Engineer: The target is glycine cleavage system H protein: MAEEYEVRITLYYTKEDTWARVMTDGTVRVGITDFAQKMLKEIVFVELPEVGSEVKQMQPFASAESIKSVSDIYSPISGKVKEVNANVIDEPSIINRDPYDAGWLVVIEPTKLEEELNNLLNADAYKALIKEKNR

The starting nanobody, numbered sequentially along its chain, is: DVQLVESGGGLVQAGGSLRLSCAASGFIFNSATMYWGRQAPGKGREWVSGIYRGTDRTAYASSVKGRFTISRDNAKNTLYLQMNNLKPEDTALYYCAKRDLGRPGGLYWGQGTQVTVSS

Folding the sequences together gives this model.
Amino acid sequence: MAEEYEVRITLYYTKEDTWARVMTDGTVRVGITDFAQKMLKEIVFVELPEVGSEVKQMQPFASAESIKSVSDIYSPISGKVKEVNANVIDEPSIINRDPYDAGWLVVIEPTKLEEELNNLLNADAYKALIKEKNR
Amino acid sequence: DVQLVESGGGLVQAGGSLRLSCAASGFIFNSATMYWGRQAPGKGREWVSGIYRGTDRTAYASSVKGRFTISRDNAKNTLYLQMNNLKPEDTALYYCAKRDLGRPGGLYWGQGTQVTVSS
């Protein structure tokens, strides 16, 4: 049975396996994909930026450590960090169990949202990308 | 500017203990996430343990959990690794590292201290 990776149709994605959810208030919630957490295996440590930090689209802003490796996490959107998920700092394995809901990493107040969404992948494009990576 | 100087390595018999130190300078110590890593002969680098910025939250690789303890003394700008019940497999060059989130793959790391565990 082939391993299945969940991809949510309502999210935007990067080539570095992060997702972005545009919230009704115009902020952007960010995490890593199901594909990413499966490739990392058990996540034992995460480092998230300070609230108020500036982040740039497609640049590293956080990291995850697994028993396998240290991995950079790239921001899908430019802006200012509005909130960080203290629950995943306390228990990083939440990301493994629930990468799209409880396992979110940060909320960003974006500075160039409309422009930068054009640089992101929709779910179909991301599904195609991870098929190529997995081969 | 960033300097990390490890010490406390040496030769020890299996089952023994060592305490490694890492003297740090050139950055605000309490605001940095710090790691211990190691490299055994003929192998790639392996992450061993980390301690999170601004707190004493820690994590360990499964191979050392329960035997090694990471800690730090912010007043002395010093990171520690207490290694108990050492095994020959723990033989490696041990180094401390500082994470730089703003740089891809960015770590500042020291030159390391050798730990050799004899059977």
């Amino acid at each position: 049975m082939a391993e299945e990776y969940e991809v949510r149709i309502t999210l935007y994605y990067t080539k570095e396996d992060t997702w972005a959810r545009v919230m009704t208030d115009g902020t952007v919630r960010v995490g890593i994909t199901d594909f990413a957490q499966k490739m990392l295996k058990e996540i034992v440590f995460v480092e998230l930026p300070e609230v108020g930090s500036e982040v740039k689209q497609m640049q590293p802003f956080a990291s995850a450590e697994s028993i396998k490796s240290v991995s950079d996490i790239y921001s899908p959107i430019s802006g200012k960090v509005k909130e960080v998920n203290a629950n995943v700092i306390d228990e990083p394995s939440i990301i493994n169990r629930d990468p799209y809901d409880a396992g979110w990493l940060v909320v960003i107040e974006p500075t160039k949202l409309e422009e930068e969404l054009n640089n992101l992948l929709n779910a179909d494009a991301y599904k195609a990308l991870i098929k190529e990576k997995n081969r | 500017d960033v300097q990390l100087v490890e010490s406390g390595g040496g030769l020890v018999q299996a089952g023994g203990s060592l305490r490694l130190s890492c003297a740090a300078s050139g950055f605000i110590f309490n605001s940095a996430t710090m790691y211990w890593g190691r490299q055994a002969p003929g192998k790639g680098r392996e992450w061993v343990s980390g301690i999170y910025r601004g707190t004493d939250r820690t994590a360990y690789a499964s191979s050392v959990k329960g035997r090694f303890t990471i800690s730090r003394d912010n007043a002395k700008n010093t990171l520690y690794l207490q290694m108990n019940n050492l095994k020959p497999e723990d033989t490696a060059l041990y180094y401390c590292a500082k994470r730089d989130l703003g740089r891809p793959g960015g770590l500042y790391w020291g030159q390391g201290t050798q730990v050799t565990v004899s059977s």

Analyst: Every structure and binding outcome here is computed, and none is measured.

Engineer: What does G50T do in the binder's CDR2?

Analyst: Predicted affinity decreases. Gly50 only grazes the target's Phe45, and with threonine there is no reliable model of the complex. There may be too little room for a branched side chain. The starting design stays.

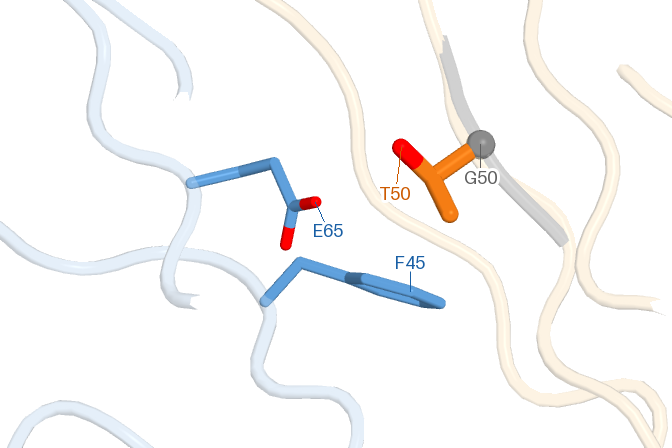
G50T overlaid on the earlier pose, with the old residue in gray, the new in orange, and target Phe45 and Glu65 in blue. Here and below, any dashes link polar atoms that lie close in one sampled model; the text follows the consensus of the predictions, so the two can differ.

Engineer: What about I51Y+R99H+P104N?

Analyst: The variant is predicted to bind worse and is dropped. In CDR3, Arg99 contacts target Ser63 and forms a salt bridge with Asp72, while Pro104 rests on target Pro60. Ile51 in CDR2 hardly reaches the target. The variant cannot be placed confidently, perhaps because mostly neutral histidine is a poor partner for Asp72, though no substitution is isolated.

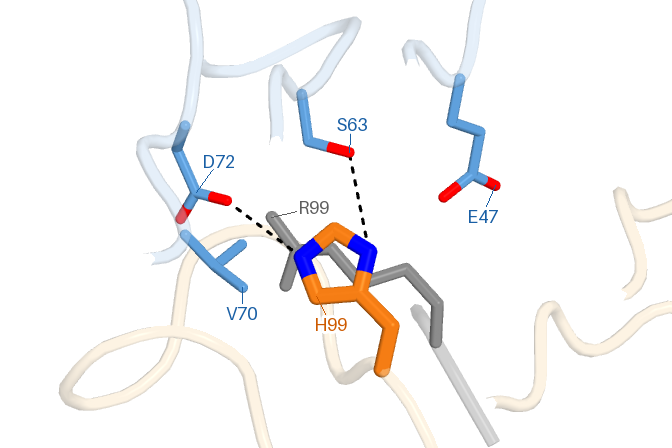
R99H with target Glu47, Ser63, Val70 and Asp72.

Engineer: And Y52W+R57N+R103I?

Analyst: Predicted binding is reduced, so the start stands. In CDR2, Tyr52 lies against target Phe45 and Glu47 and hydrogen-bonds to the Leu48 backbone, while Arg57 meets target Ile89 and pairs with Asp90. Arg103 in CDR3 only brushes target Pro60. No dependable pose emerges, and the loss cannot be assigned to one substitution.

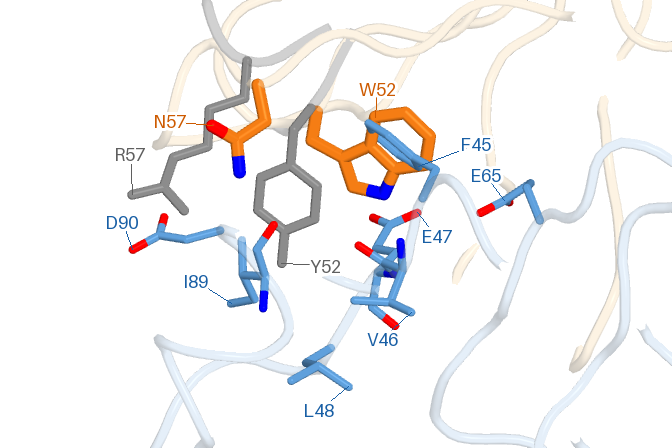
Y52W+R57N overlaid on the earlier pose, with target Phe45, Glu47, Leu48, Ile89 and Asp90.

Engineer: How does L101S fare?

Analyst: It is predicted to be deleterious and is not kept. Leu101 in CDR3 nestles against target Glu47, Phe61 and Ala62. With serine the binding mode is uncertain, plausibly because a small polar side chain cannot cover that patch.

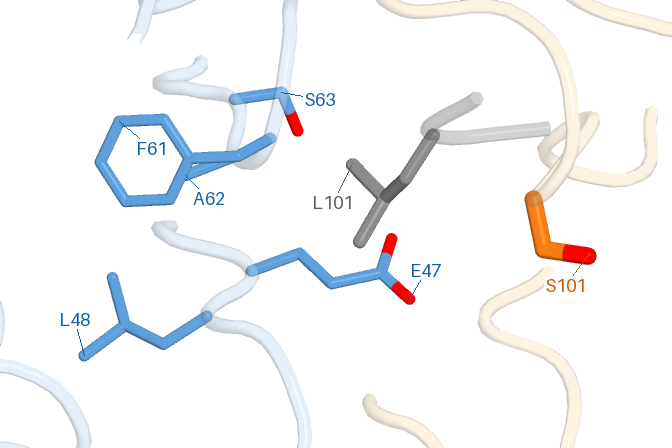
L101S overlaid on the earlier pose, with target Glu47, Phe61 and Ala62.

Engineer: What happens with Y35K in CDR1?

Analyst: Predicted affinity increases, making this the best design so far. Tyr35 scarcely reaches target Glu65 and Val70, whereas Lys35 packs against Phe45 and Glu65 and forms a salt bridge with the latter. A flexible, positive side chain appears to suit this acidic spot.

Nearby, framework Trp47 gains packing and a backbone hydrogen bond with target Ile67. The binder's Tyr52 leaves target Glu47 and moves its hydrogen bond from the Leu48 backbone to that of Val46, and the binder's Thr33 loses its hydrogen bond to Glu47.

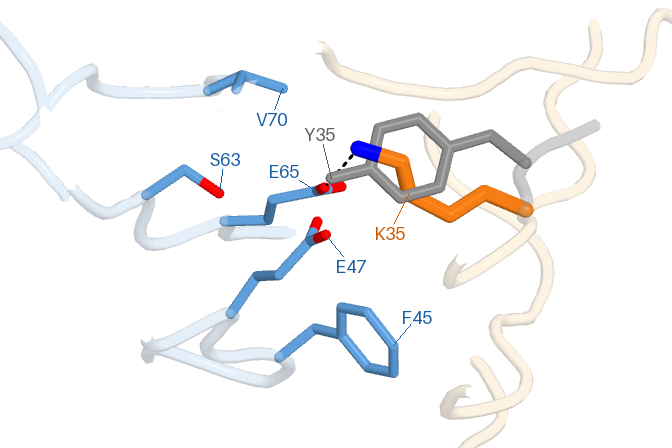
Y35K with target Phe45, Glu47, Glu65 and Val70.

Engineer: Building on that, what does K35R+Y52S+R99F do?

Analyst: Predicted binding is greatly reduced, and the set is discarded. It alters the binder's partners for target Glu65 and Asp72 and removes the ring lying on target Phe45, Val46 and Ile89. Arginine preserves a charge, but phenylalanine cannot form a salt bridge and serine covers little surface. Without a trustworthy pose, any of them could be responsible.

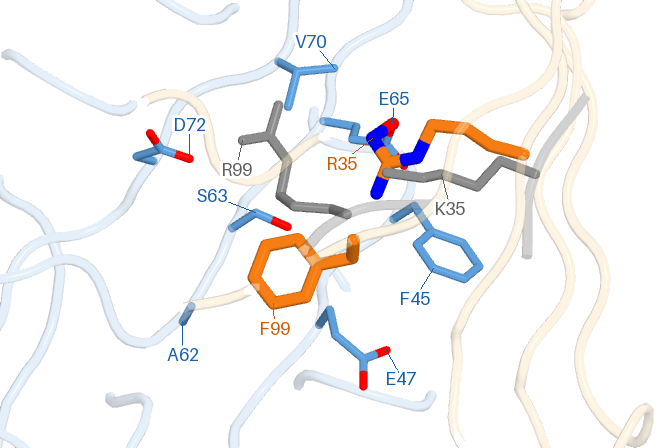
K35R+R99F with target Phe45, Glu47, Glu65 and Asp72.

Engineer: What about R57F alone?

Analyst: It is predicted to be highly damaging, so Arg57 stays. That arginine packs against target Ile89 and Asp90, hydrogen-bonding to the backbone of the first and pairing with the charge of the second. Phenylalanine gives no convincing complex, which could reflect either the lost polar contacts or the rigid ring.

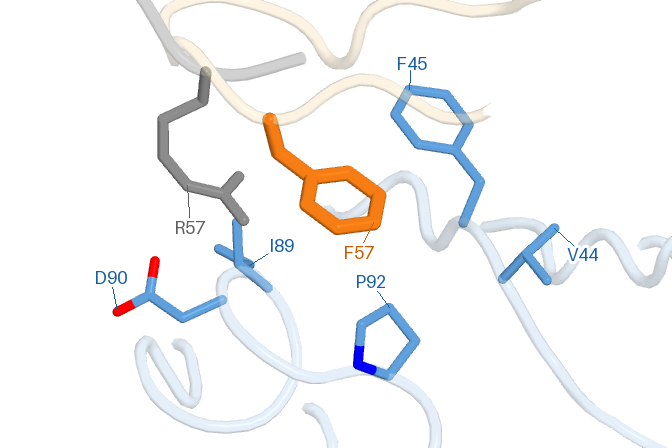
R57F with target Val44, Phe45, Ile89, Asp90 and Pro92.

Engineer: And R57Y?

Analyst: This variant is predicted to bind far worse and is also dropped. Tyrosine offers a hydroxyl that might bond to target Ile89 or Asp90, as arginine does, yet its placement is unresolved. The two trials suggest that aromatic rings fit poorly here.

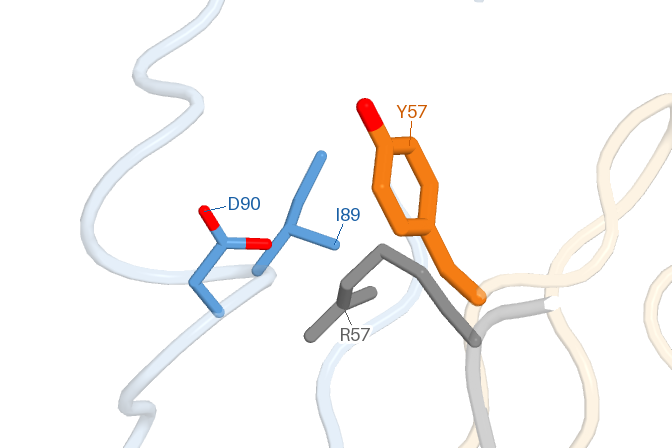
R57Y with target Ile89 and Asp90.

Engineer: How does Y52L do?

Analyst: Predicted affinity decreases sharply, and Tyr52 is retained. Its ring covers target Phe45, Val46 and Ile89, and it hydrogen-bonds to the Val46 backbone. Leucine has neither ring nor hydroxyl and yields no reliable pose, so hydrophobicity alone seems insufficient.

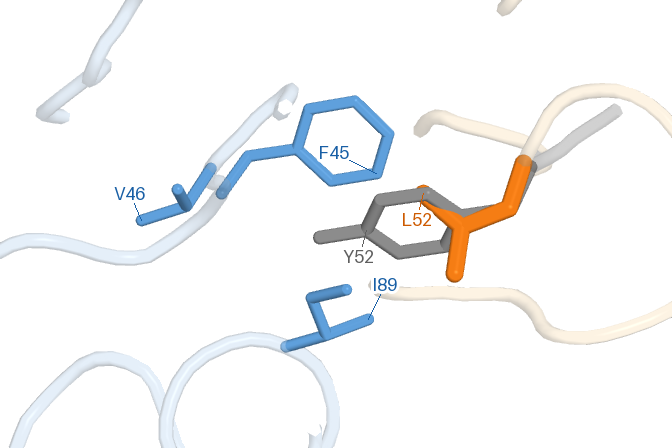
Y52L overlaid on the earlier pose, with target Phe45, Val46 and Ile89.

Engineer: What does the charge reversal R103E do in CDR3?

Analyst: It is predicted to be neutral and is not carried forward. Arg103 merely skims target Pro60, and glutamate likewise skims Pro60 and Asp72. The binder's Leu101 gains a backbone hydrogen bond with target Phe61, without evident net benefit. Position 103 is probably too peripheral for its charge to matter much.

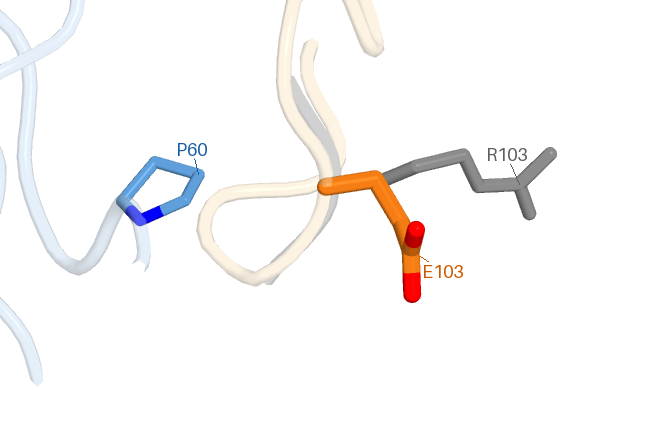
R103E with target Pro60.

Engineer: And next door, P104Q?

Analyst: Predicted binding is strongly reduced, so proline remains. Pro104 sits against target Pro60, and the glutamine variant has no well-defined position on the target. Proline restricts the backbone, so it may shape CDR3 as well as supplying a compact nonpolar contact.

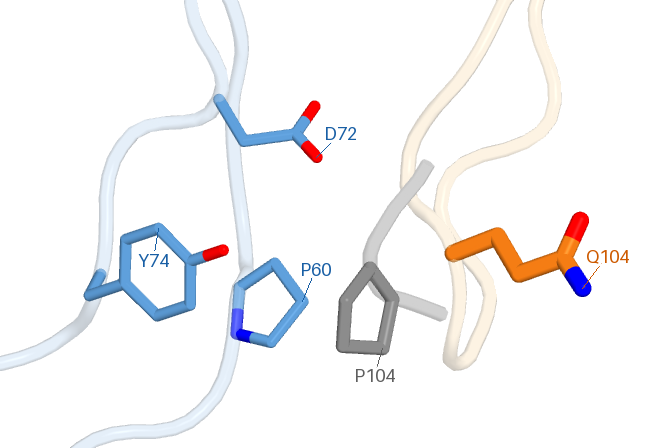
P104Q with target Pro60, Asp72 and Tyr74.

Engineer: What comes of R99K?

Analyst: It is predicted to be beneficial and joins Y35K in the best design so far. Arg99 at this stage offers only the salt bridge to target Asp72. Lysine keeps it and adds packing against target Ser63 and Val70. Its slimmer tip may settle more easily against this strand surface than arginine's broad guanidinium group.

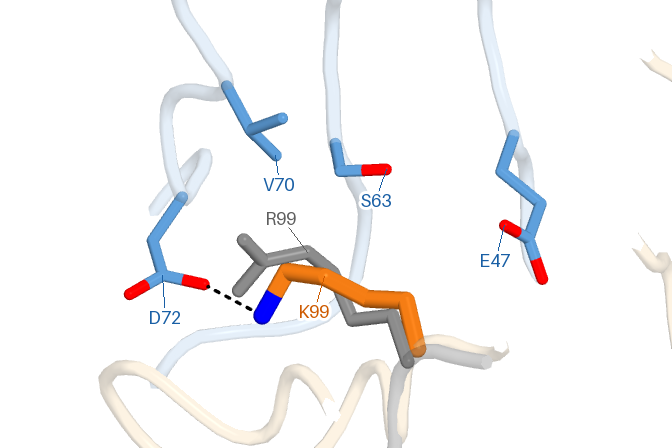
R99K with target Glu47, Ser63, Val70 and Asp72.

Engineer: How about T33M+A59Y+L101W?

Analyst: Predicted affinity decreases steeply, and none is kept. Thr33 in CDR1 touches target Phe45 and Glu47, Ala59 in CDR2 touches Phe45, and Leu101 now lies on target Glu47, Leu48 and Ala62. Each replacement is larger, and no credible complex results. Crowding is a reasonable guess, though the trial cannot show where.

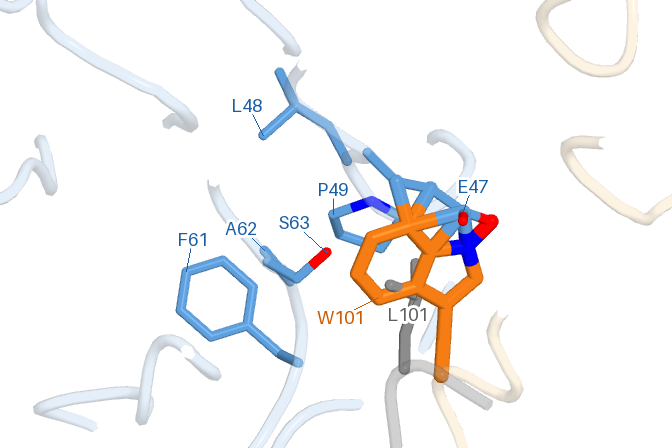
L101W with target Glu47, Leu48, Phe61 and Ala62.

Engineer: What does Y52L do now that the binder has Lys99?

Analyst: Again it is predicted to bind far worse, so tyrosine stays. This time there is a pose to read: leucine contacts target Phe45 and Glu47 but loses Ile89 and the hydrogen bond to the Val46 backbone. The binder's Lys99 also loses its packing on target Ser63 and Val70. New polar contacts, from binder Thr33 and Arg53 to target Glu47 and from binder Trp47 to target Glu65, apparently do not compensate.

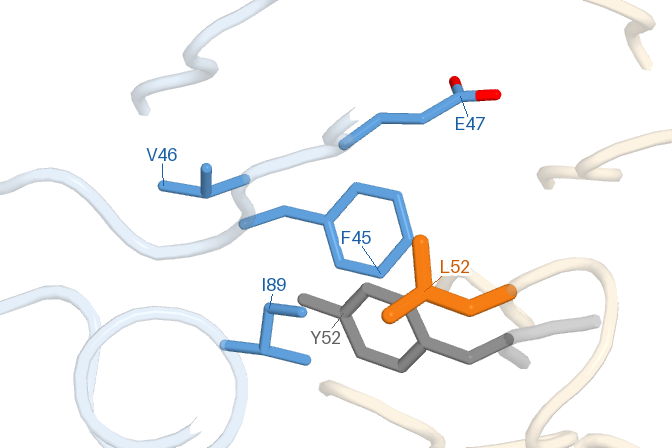
Y52L with target Phe45, Val46, Glu47 and Ile89.

Engineer: And K35L?

Analyst: The substitution is predicted to be severely deleterious and is rejected. Lys35 lies against target Phe45 and by now forms salt bridges with both Glu47 and Glu65. Leucine leaves the pose in doubt, probably because it offers those acids no countercharge.

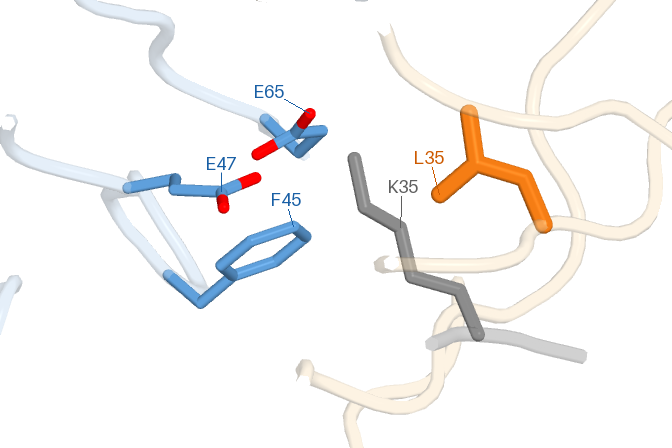
K35L with target Phe45, Glu47 and Glu65.

Engineer: What about K35Y+R57K+K99I?

Analyst: Predicted binding is heavily reduced, leaving the best design so far unchanged. The binder loses the lysines that pair with target Glu47, Glu65 and Asp72, while position 57, the partner of target Asp90, stays positive. The complex cannot be modelled with confidence. The missing charges are a likely cause, but the three effects are not separable.

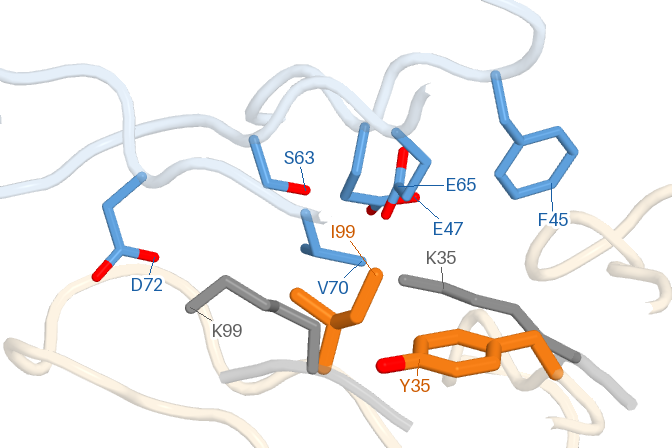
K35Y+K99I with target Phe45, Glu47, Glu65 and Asp72.

Engineer: How does T33A+R57L+G102S fare?

Analyst: Predicted binding is improved, and all three are carried forward. Ala33 keeps threonine's packing on target Phe45 and Glu47. Leu57 gives up the salt bridge and only grazes target Ile89 and Asp90, while Ser102 in CDR3, like glycine before it, hardly meets target Pro60. The binder's Ala59 also loses its contact with Phe45. These contacts do not explain the gain, and no single substitution can take the credit, but the Asp90 salt bridge appears dispensable here.

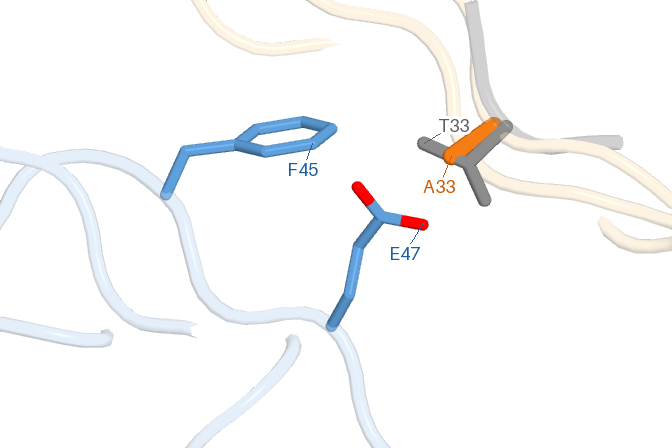
T33A with target Phe45 and Glu47.

Engineer: Which design is best overall?

Analyst: The one carrying T33A+Y35K+R57L+R99K+G102S, which has a confidently modelled interface and is predicted to bind far better than the start: DVQLVESGGGLVQAGGSLRLSCAASGFIFNSAAMKWGRQAPGKGREWVSGIYRGTDLTAYASSVKGRFTISRDNAKNTLYLQMNNLKPEDTALYYCAKKDLSRPGGLYWGQGTQVTVSS

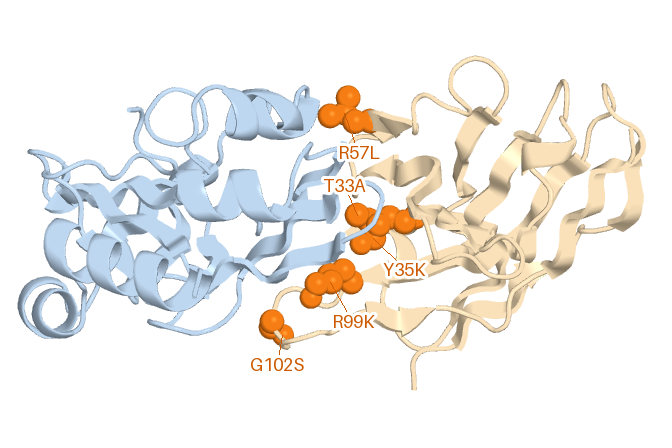
The whole final complex, with the target in pale blue, the binder in pale orange, and side chains that differ from the start as orange spheres.

Engineer: So what does this target want from a binder?

Analyst: The predictions favor positive side chains facing its acidic residues. Lys35 pairs with target Glu47 and Glu65, and Lys99 with target Asp72, each supported by a single substitution. Arg53 pairs with target Glu50, though no trial varies it.

They also favor close packing beside those charges: Tyr52 on target Phe45 and Ile89 with a hydrogen bond to the Val46 backbone, a small residue at 33 against Phe45, Leu101 on target Glu47 and Ala62, and Pro104 on target Pro60. Backbone hydrogen bonds link the binder's Trp47, Leu101 and Gly105 to target Ile67, Phe61 and Asp72, respectively.

On the binder, the predictions argue against leucine at 35 or 52, aromatic rings at 57, threonine at 50, serine at 101, glutamine at 104, and enlarging 33, 59 and 101 together. Position 103 appears to accept either charge.